Substitutions in an antibody Fv modelled against a DUF6894 protein

Target, a DUF6894 domain-containing protein from Mesorhizobium: MARFFFDLTDDGEVFPDPEGTEIASREAAEDEAARALLEMAKDRMPDGTFREVAIHVRDHTSKLLFTVKVTVDLVREPPDR

Starting Fv, numbered sequentially along each chain: VH: QVQLQESGPGLVKPSETLSLTCTVSGFSMSEAVIHWVRQAPGKGLEWLGVIDADGLSDYNTPFTSRLTISVDTSKNQFSLKLSSVTAADTAVYYCARLDEEALDHWGQGTLVTVSS VL: EIVLTQSPDFQSVTPKEKVTITCRASQSVYASLHWYQQKPDQSPKLLIKHATTLQSGIPSRFSGSGSGTDFTLTINSLEAEDAATYYCQQNYDRPDTFGQGTKLEIK

Co-folded model of the target and the binder:
Amino acid sequence: MARFFFDLTDDGEVFPDPEGTEIASREAAEDEAARALLEMAKDRMPDGTFREVAIHVRDHTSKLLFTVKVTVDLVREPPDR
Amino acid sequence: QVQLQESGPGLVKPSETLSLTCTVSGFSMSEAVIHWVRQAPGKGLEWLGVIDADGLSDYNTPFTSRLTISVDTSKNQFSLKLSSVTAADTAVYYCARLDEEALDHWGQGTLVTVSS
Amino acid sequence: EIVLTQSPDFQSVTPKEKVTITCRASQSVYASLHWYQQKPDQSPKLLIKHATTLQSGIPSRFSGSGSGTDFTLTINSLEAEDAATYYCQQNYDRPDTFGQGTKLEIK
């Protein structure tokens, strides 16, 4: 068991995790971060053509361990000539 | 009440080892994460490194060959040793507690002067 | 290593004025940016954590804003006891680094 801290960023808005969560392993923390990211991303539609949501995961000494992110990029094709 | 207090000799000769102790109280030692920061006279703050209660440490790159940070949980003490000191190591040395990803409590600091 | 550049280095201010201090990071630190106050002959004191969260016991005239690379510490209606040096600090990526400091003096 170790305590991991999951800081969320959404295009420039930041939601720090000051309390953290006890999780069995680094691999379990990676899985939880990816799952939580996807749940949050589905409810965060882009305002324009681009949006990025990320979770930055730190250990109890505040060392960055890994980041998971989702990018939504709406690409419009030019009209036919 | 959270307290940290640095102690050690005020004067160290060049080429010798600087040795400091940070005594802590008012929080759980098993969860303690202590950072060391120094400040040369009239200068800014410089991060030296960090240690947890299990002795897991991380050091700022320029100090990796000279710096040792350690812990004695039975004495509520964290220690810093910096070998081969020069006048550039003259500074006030602080220990500080990491809590909620920030350094929320600092010791009073102890001045170490490196001089012949 | 991430360099933090504060502006201004020094400012002489009148009580009751609004004061802003900026901190620019050489790369994104997201919200892992914290502000400290250091009065003469004292140790640093945490003011703001995670760019915007006011530390318990700090007067509400202090506030923090920004994310990514550009951050601001604001003192609304400066008090005489706010004369100090202010430091930003990042701990997004090792090594932890501090800005060079901003010294505020009272006119």
């Amino acid at each position: 068991m170790a305590r991991f801290f999951f800081d969320l960023t959404d295009d420039g808005e930041v939601f720090p995790d000051p309390e953290g969560t006890e999780i069995a392993s680094r691999e379990a923390a990676e899985d939880e971060a990816a799952r939580a990211l996807l749940e949050m991303a589905k409810d965060r539609m882009p305002d324009g053509t681009f949006r990025e949501v990320a979770i930055h995961v730190r250990d109890h000494t505040s060392k960055l361990l890994f980041t998971v992110k989702v990018t939504v990029d709406l690409v419009r094709e030019p009209p036919d000539r | 009440q959270v307290q940290l207090q640095e102690s050690g000799p005020g004067l160290v000769k060049p080429s010798e080892t600087l040795s400091l102790t940070c005594t802590v109280s008012g929080f759980s030692m098993s969860e303690a994460v202590i950072h060391w920061v120094r400040q040369a006279p009239g200068k800014g703050l410089e991060w030296l490194g960090v240690i947890d209660a299990d002795g897991l440490s991380d050091y700022n790159t320029p100090f990796t060959s000279r710096l040792t940070i350690s812990v004695d949980t039975s004495k509520n003490q964290f220690s810093l040793k910096l070998s081969s000191v020069t006048a550039a190591d003259t500074a006030v040395y602080y220990c500080a507690r990491l809590d909620e990803e920030a350094l929320d409590h600092w010791g009073q600091g102890t001045l170490v002067t490196v001089s012949s | 290593e991430i360099v933090l550049t504060q502006s201004p280095d020094f400012q002489s201010v009148t009580p009751k004025e609004k004061v802003t201090i900026t901190c620019r990071a050489s790369q994104s630190v997201y919200a892992s940016l914290h502000w400290y106050q250091q009065k003469p002959d004292q140790s640093p004191k945490l003011l703001i954590k995670h760019a915007t969260t006011l530390q318990s016991g700090i007067p509400s005239r202090f506030s923090g804003s920004g994310s990514g690379t550009d951050f601001t510490l604001t003192i609304n209606s400066l008090e005489a006891e706010d004369a100090a040096t202010y430091y930003c600090q990042q701990n997004y990526d090792r090594p932890d680094t501090f800005g060079q400091g901003t010294k505020l003096e009272i006119k």

All structures and binding effects described here are computed, not measured.

1. Consider VL H50L/Y92L, where His50 rests against target Pro16, and Tyr92 hydrogen-bonds to target His56 and touches Leu64. Does it raise, lower, or preserve binding? Prediction: Preserves it. Leu50 reaches target Pro16 and Pro18, while Leu92 forms a backbone hydrogen bond with target Leu64, perhaps offsetting the lost bond. The starting design remains the parent sequence, which only an improvement replaces.

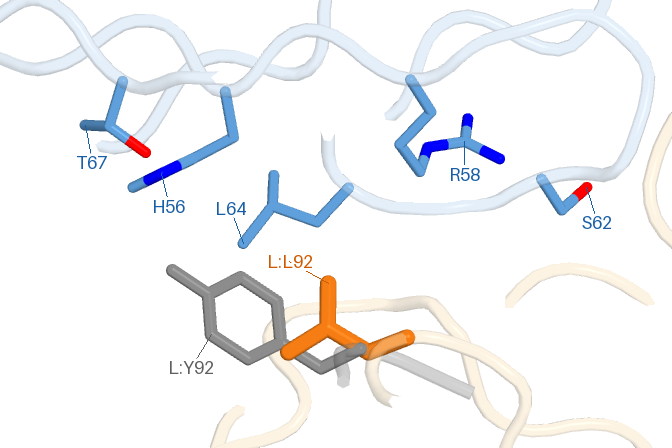
VL Y92L near target His56 and Leu64, with the old side chain gray, the new one orange and target residues blue. Each close-up shows one of several predicted models, with close polar atoms joined by dashes; the text follows the consensus of the predictions, so the two can differ.

2. VH Glu101 pairs with target Arg58 but lies near the like-charged Asp7, while VH Glu31 has no lasting contact. VL Tyr30 touches target Thr9 and His56, and VL Ser32 hydrogen-bonds to target Arg58. Does VH E31T/E101R with VL Y30A/S32N make a better or a worse binder? Prediction: Neither; it stays comparable. Arg101 pairs with target Asp7 but faces Arg58, which Asn32 only grazes. Ala30 meets target Val14, and Thr31 stays free. Gains and losses may cancel.

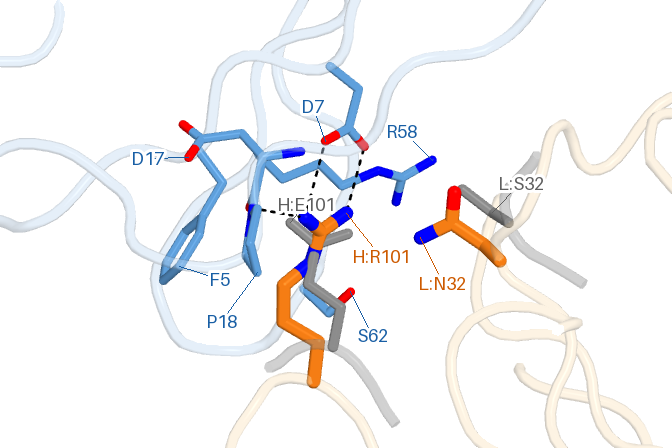
VH E101R and VL S32N near target Asp7, Asp17 and Arg58.

3. VL Arg94 hydrogen-bonds to the backbone and side chain of target Thr61 and lies against Lys63. Is VL Y30L/R94Y, which also removes the ring beside target His56, a neutral change? Prediction: No, it is detrimental. The variant cannot be placed reliably, so blaming the loss of arginine's hydrogen bonds is tentative.

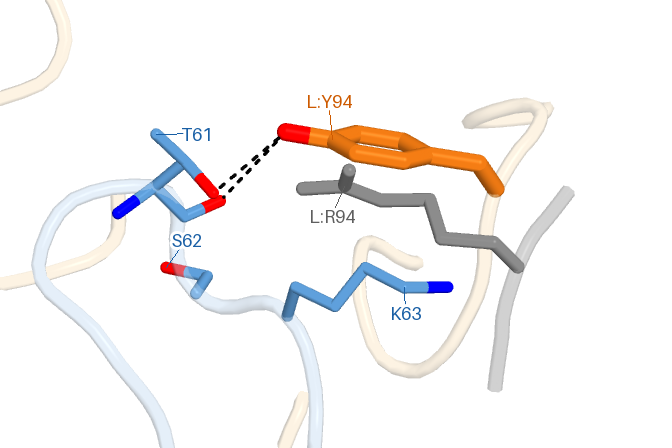
VL R94Y near target Thr61, Ser62 and Lys63.

4. VH D52Q/E101Y with VL Y30R/Y92L replaces the VH partners of target His60 and Arg58, plus both tyrosines at target His56. Would one anticipate weaker binding than for the parent sequence? Prediction: Yes, far weaker. No dependable binding arrangement emerges, possibly because several polar contacts are disturbed together.

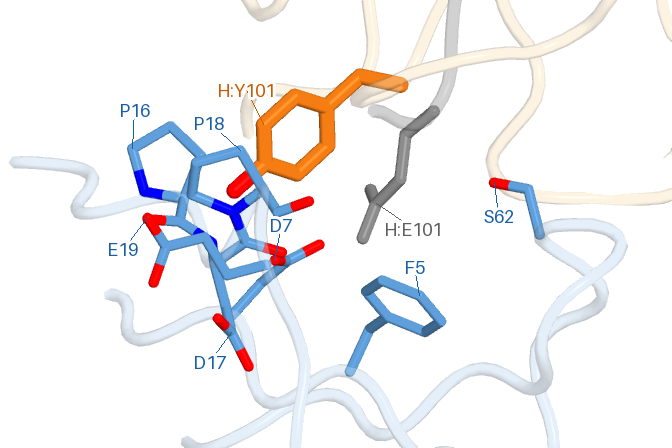
VH E101Y, overlaid on the parent pose, near target Phe5, Asp7 and Asp17.

5. VH Asp58 brushes target Lys63, and VL Tyr30 covers target Thr9 and His56. Does VH D58Y with VL Y30R leave binding unchanged? Prediction: No, binding goes down. The pose is too uncertain to show which substitution is responsible.

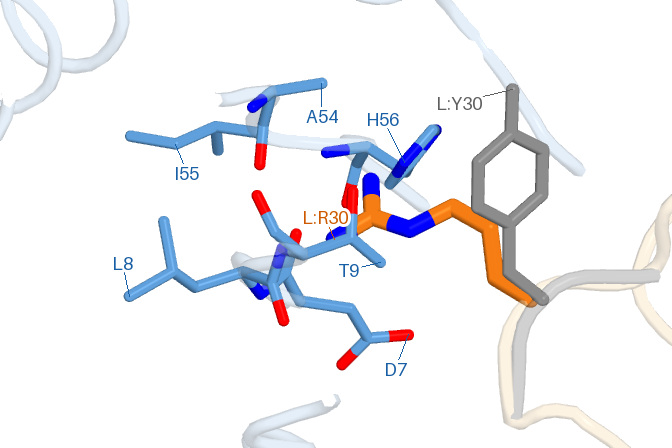
VL Y30R, overlaid on the parent pose, near target Thr9 and His56.

6. VL Y30L/Y92S removes both rings that meet target His56. How would you characterise its effect? Prediction: Neutral; binding is essentially unaltered. Leu30 sits against target Val14 and His56, while Ser92 hardly reaches target Leu64. Leucine's nonpolar contacts may compensate for what the rings supply.

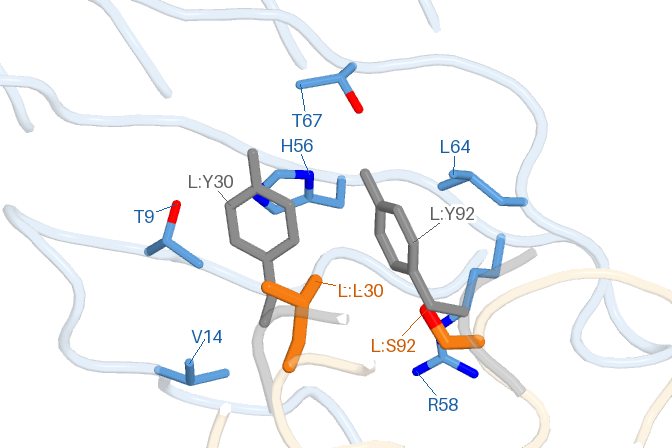
VL Y30L/Y92S near target Val14, His56 and Leu64.

7. Consider VH V33Y with VL R94D, where Val33 lies against target His60 and Thr61, and Arg94 bonds to that threonine. Does it raise, lower, or preserve binding? Prediction: Lowers it sharply. There is no trustworthy pose, but tyrosine may crowd the target loop, and aspartate cannot donate arginine's hydrogen bonds.

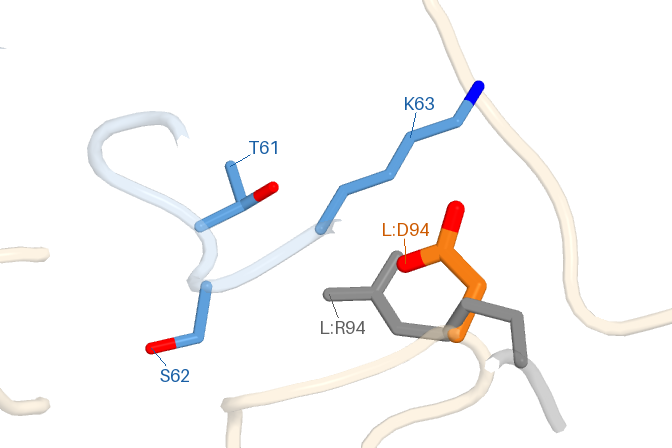
VL R94D near target Thr61, Ser62 and Lys63.

8. VH E101R with VL Y30L replaces the glutamate near target Asp7 and Arg58 and the tyrosine on target Thr9 and His56. Would you judge this a better or a worse binder? Prediction: A better binder, and the new parent sequence. Arg101 forms a salt bridge with target Asp7, bonds to the Asp17 backbone and touches Phe5, although target Arg58 remains close. Leu30 spans target Thr9, Val14 and His56. Variant 2 has the same arginine without a gain, so the accompanying residues probably matter.

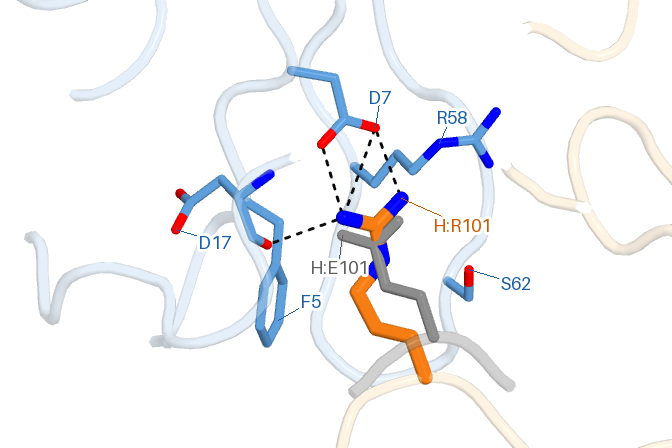
VH E101R near target Phe5, Asp7, Asp17 and Arg58.

9. VL Ala31 touches target Val14, and VL Ser32 now only skims target Asp7 and Arg58. Is VL A31I/S32N neutral for binding? Prediction: No, it is beneficial, and both substitutions carry forward. Ile31 covers target Val14 and Pro16, while Asn32 grazes target Arg58. A larger hydrophobic side chain plausibly suits this nonpolar patch, though its effect is not isolated.

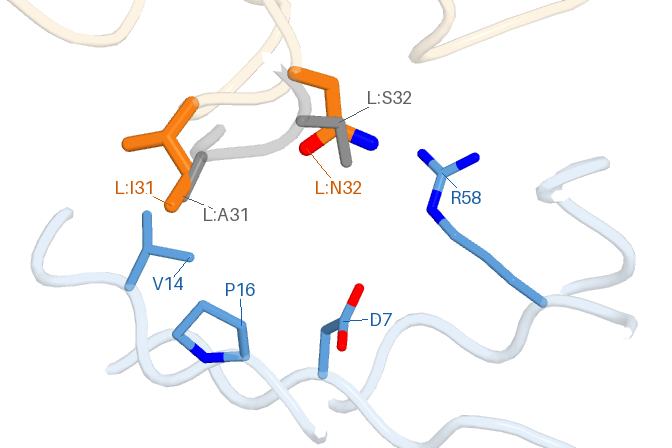
VL A31I/S32N near target Val14, Pro16 and Arg58.

10. VL Asp93 brushes target Leu64, and VL Asp96 has no regular target partner. Would one expect VL D93N/D96W to bind less well than the parent sequence? Prediction: Yes, weaker binding is expected. Asn93 remains marginal, and Trp96 gains contact with target Ser62. These contacts do not explain the decline.

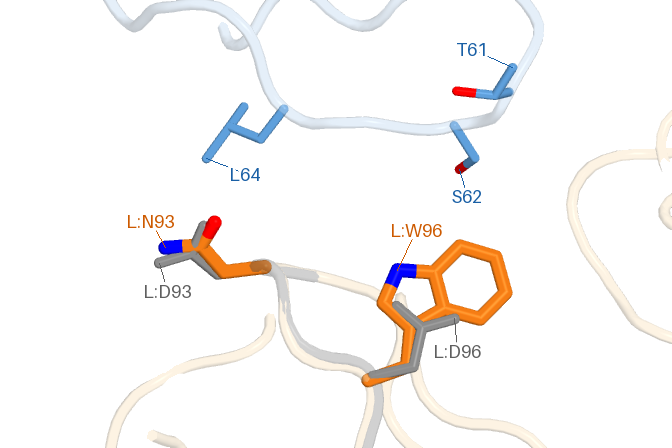
VL D93N/D96W near target Thr61, Ser62 and Leu64.

11. VL Leu30 spans target Thr9, Val14 and His56, while VL Asn32 skims target Arg58. Does VL L30I/N32S leave binding unchanged? Prediction: No, binding falls. Both positions keep their partners, but VH Arg101 loses its bond to the target Asp17 backbone. Altered branching or the smaller serine may shift the fit.

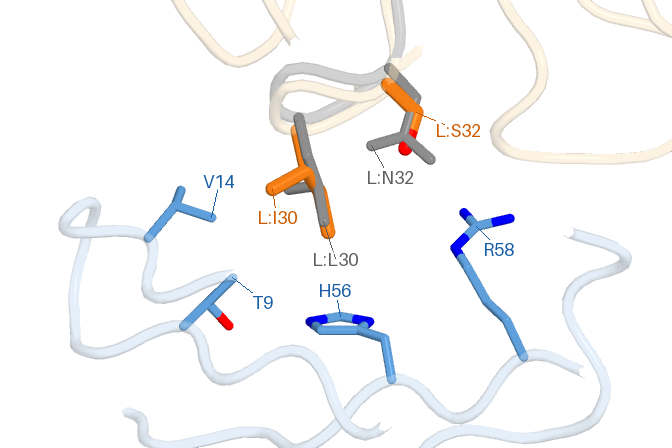
VL L30I/N32S near target Thr9, Val14, His56 and Arg58.

12. VH Glu100 now has no persistent target contact, and VL Asp93 just reaches target Leu64. How would you characterise VH E100D with VL D93N? Prediction: Neutral; binding is about the same. Neither new residue engages the target consistently, suggesting that both are peripheral and making D96W the likelier liability in variant 10.

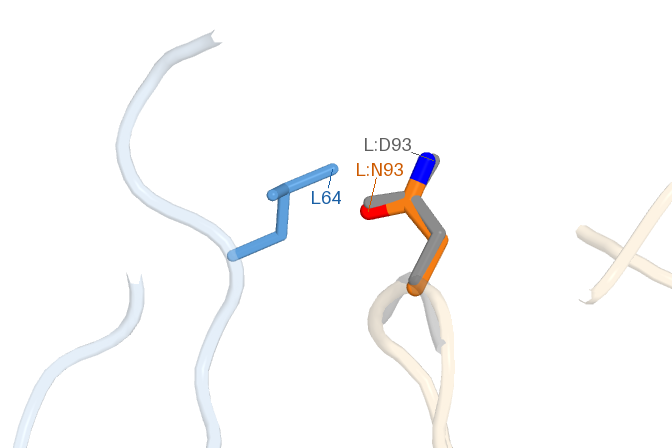
VL D93N near target Leu64.

13. Consider VL L30W/N32L/Y92H/R94N. Leu30 lies across the target's strands, Asn32 skims target Arg58, Tyr92 bonds through its backbone to that arginine and touches target Leu64, and Arg94 holds target Thr61. Does binding rise, fall, or hold? Prediction: It falls steeply. No credible pose results. Tryptophan's bulk and Asn94's short reach are possible causes.

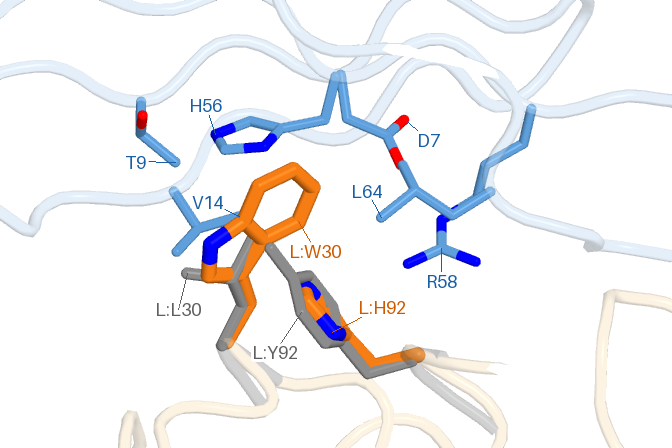
VL L30W/Y92H, overlaid on the parent pose, near target Val14, His56 and Leu64.

14. VH Asp58 and Arg101 now form salt bridges with target Lys63 and Asp7, respectively. Does VH D58W/R101L make a better or a worse binder? Prediction: A far worse binder. Trp58 leans on target Lys63, Leu101 meets target Phe5 and Ser62, and VL Asn91 gains bonds to that serine. These contacts apparently cannot replace the salt bridges and the bond to target Asp17.

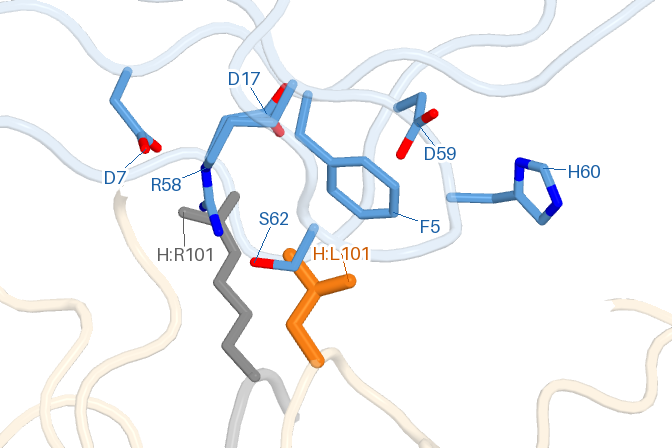
VH R101L near target Phe5, Asp7, Asp17 and Ser62.

15. VH Leu98 touches target Thr61, and the VL Asn91 backbone bonds to target Arg58. Is VH L98S with VL N91D a neutral change? Prediction: Yes, neutral. Asp91 keeps the backbone bond, while Ser98 loses contact and several other contacts lapse. VH Val50 and Leu56 now meet target Thr61, perhaps compensating.

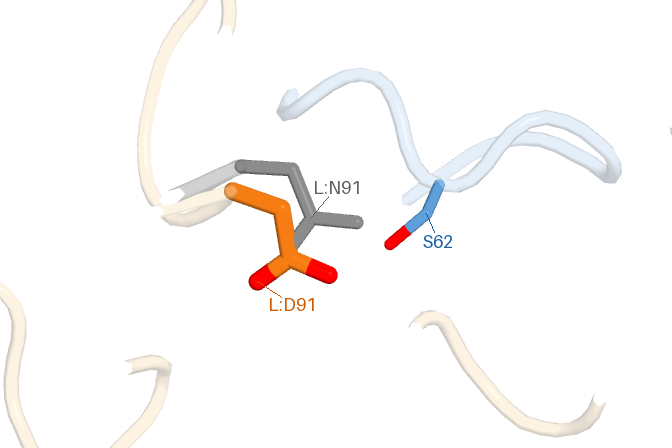
VL N91D near target Ser62.

16. VH Leu56 and Ser57 lack stable target contacts. VL Asn91 and Tyr92 bond through their backbones to target Arg58, and the tyrosine touches target Leu64. Would one anticipate weaker binding from VH L56K/S57T with VL N91E/Y92F? Prediction: No, better binding, and all four substitutions are kept. Glu91 adds a salt bridge to target Arg58 and a hydrogen bond to Ser62. Phe92 preserves the tyrosine's contacts, Lys56 grazes target Asp59, and Thr57 stays free. Glutamate plausibly reaches where the shorter aspartate does not, although no variant tests it alone.

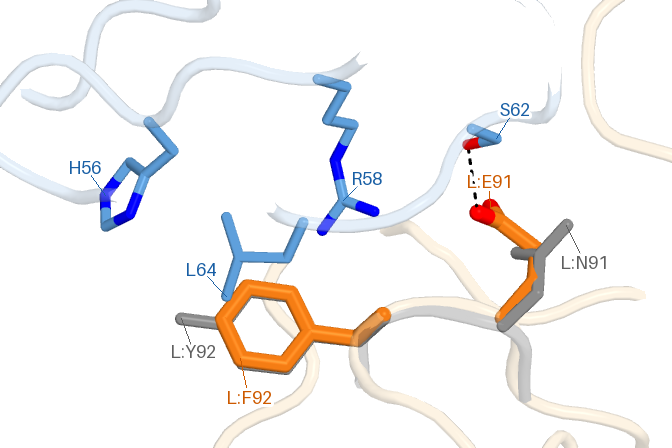
VL N91E/Y92F near target Arg58, Ser62 and Leu64.

Variant 16 is the best overall, combining VH L56K/S57T/E101R with VL Y30L/A31I/S32N/N91E/Y92F. It is predicted to bind far better than the starting Fv, with moderate confidence in the modelled interface.

Final sequence: VH: QVQLQESGPGLVKPSETLSLTCTVSGFSMSEAVIHWVRQAPGKGLEWLGVIDADGKTDYNTPFTSRLTISVDTSKNQFSLKLSSVTAADTAVYYCARLDERALDHWGQGTLVTVSS VL: EIVLTQSPDFQSVTPKEKVTITCRASQSVLINLHWYQQKPDQSPKLLIKHATTLQSGIPSRFSGSGSGTDFTLTINSLEAEDAATYYCQQEFDRPDTFGQGTKLEIK

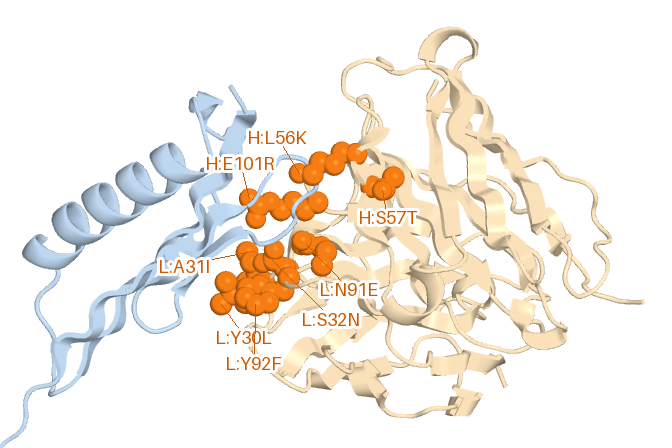
The final complex, with the target pale blue, the Fv pale orange and substituted side chains as orange spheres.

What, then, does this target want? The predictions favour matched charges: VH Arg101 at target Asp7, VL Glu91 at target Arg58, and VH Asp58 at target Lys63. They also favour aliphatic side chains around target Val14, with leucine at VL 30 and isoleucine at VL 31, accompanied by VL Asn32. VL 92 meets target Leu64 and appears not to need a hydroxyl. The target's His60–Thr61 loop takes hydrogen bonds from VH Asp52 and VL Arg94, with nonpolar support from VH Val33 and the seemingly replaceable VH Leu98.

The predictions disfavour variants that replace VL Arg94, exchange the VH salt bridges for hydrophobic contacts, put large aromatics at VH 33 or VL 96, or place arginine or tryptophan at VL 30. Even the conservative VL L30I/N32S fares worse. Because every variant combines substitutions, each single-position preference remains an inference.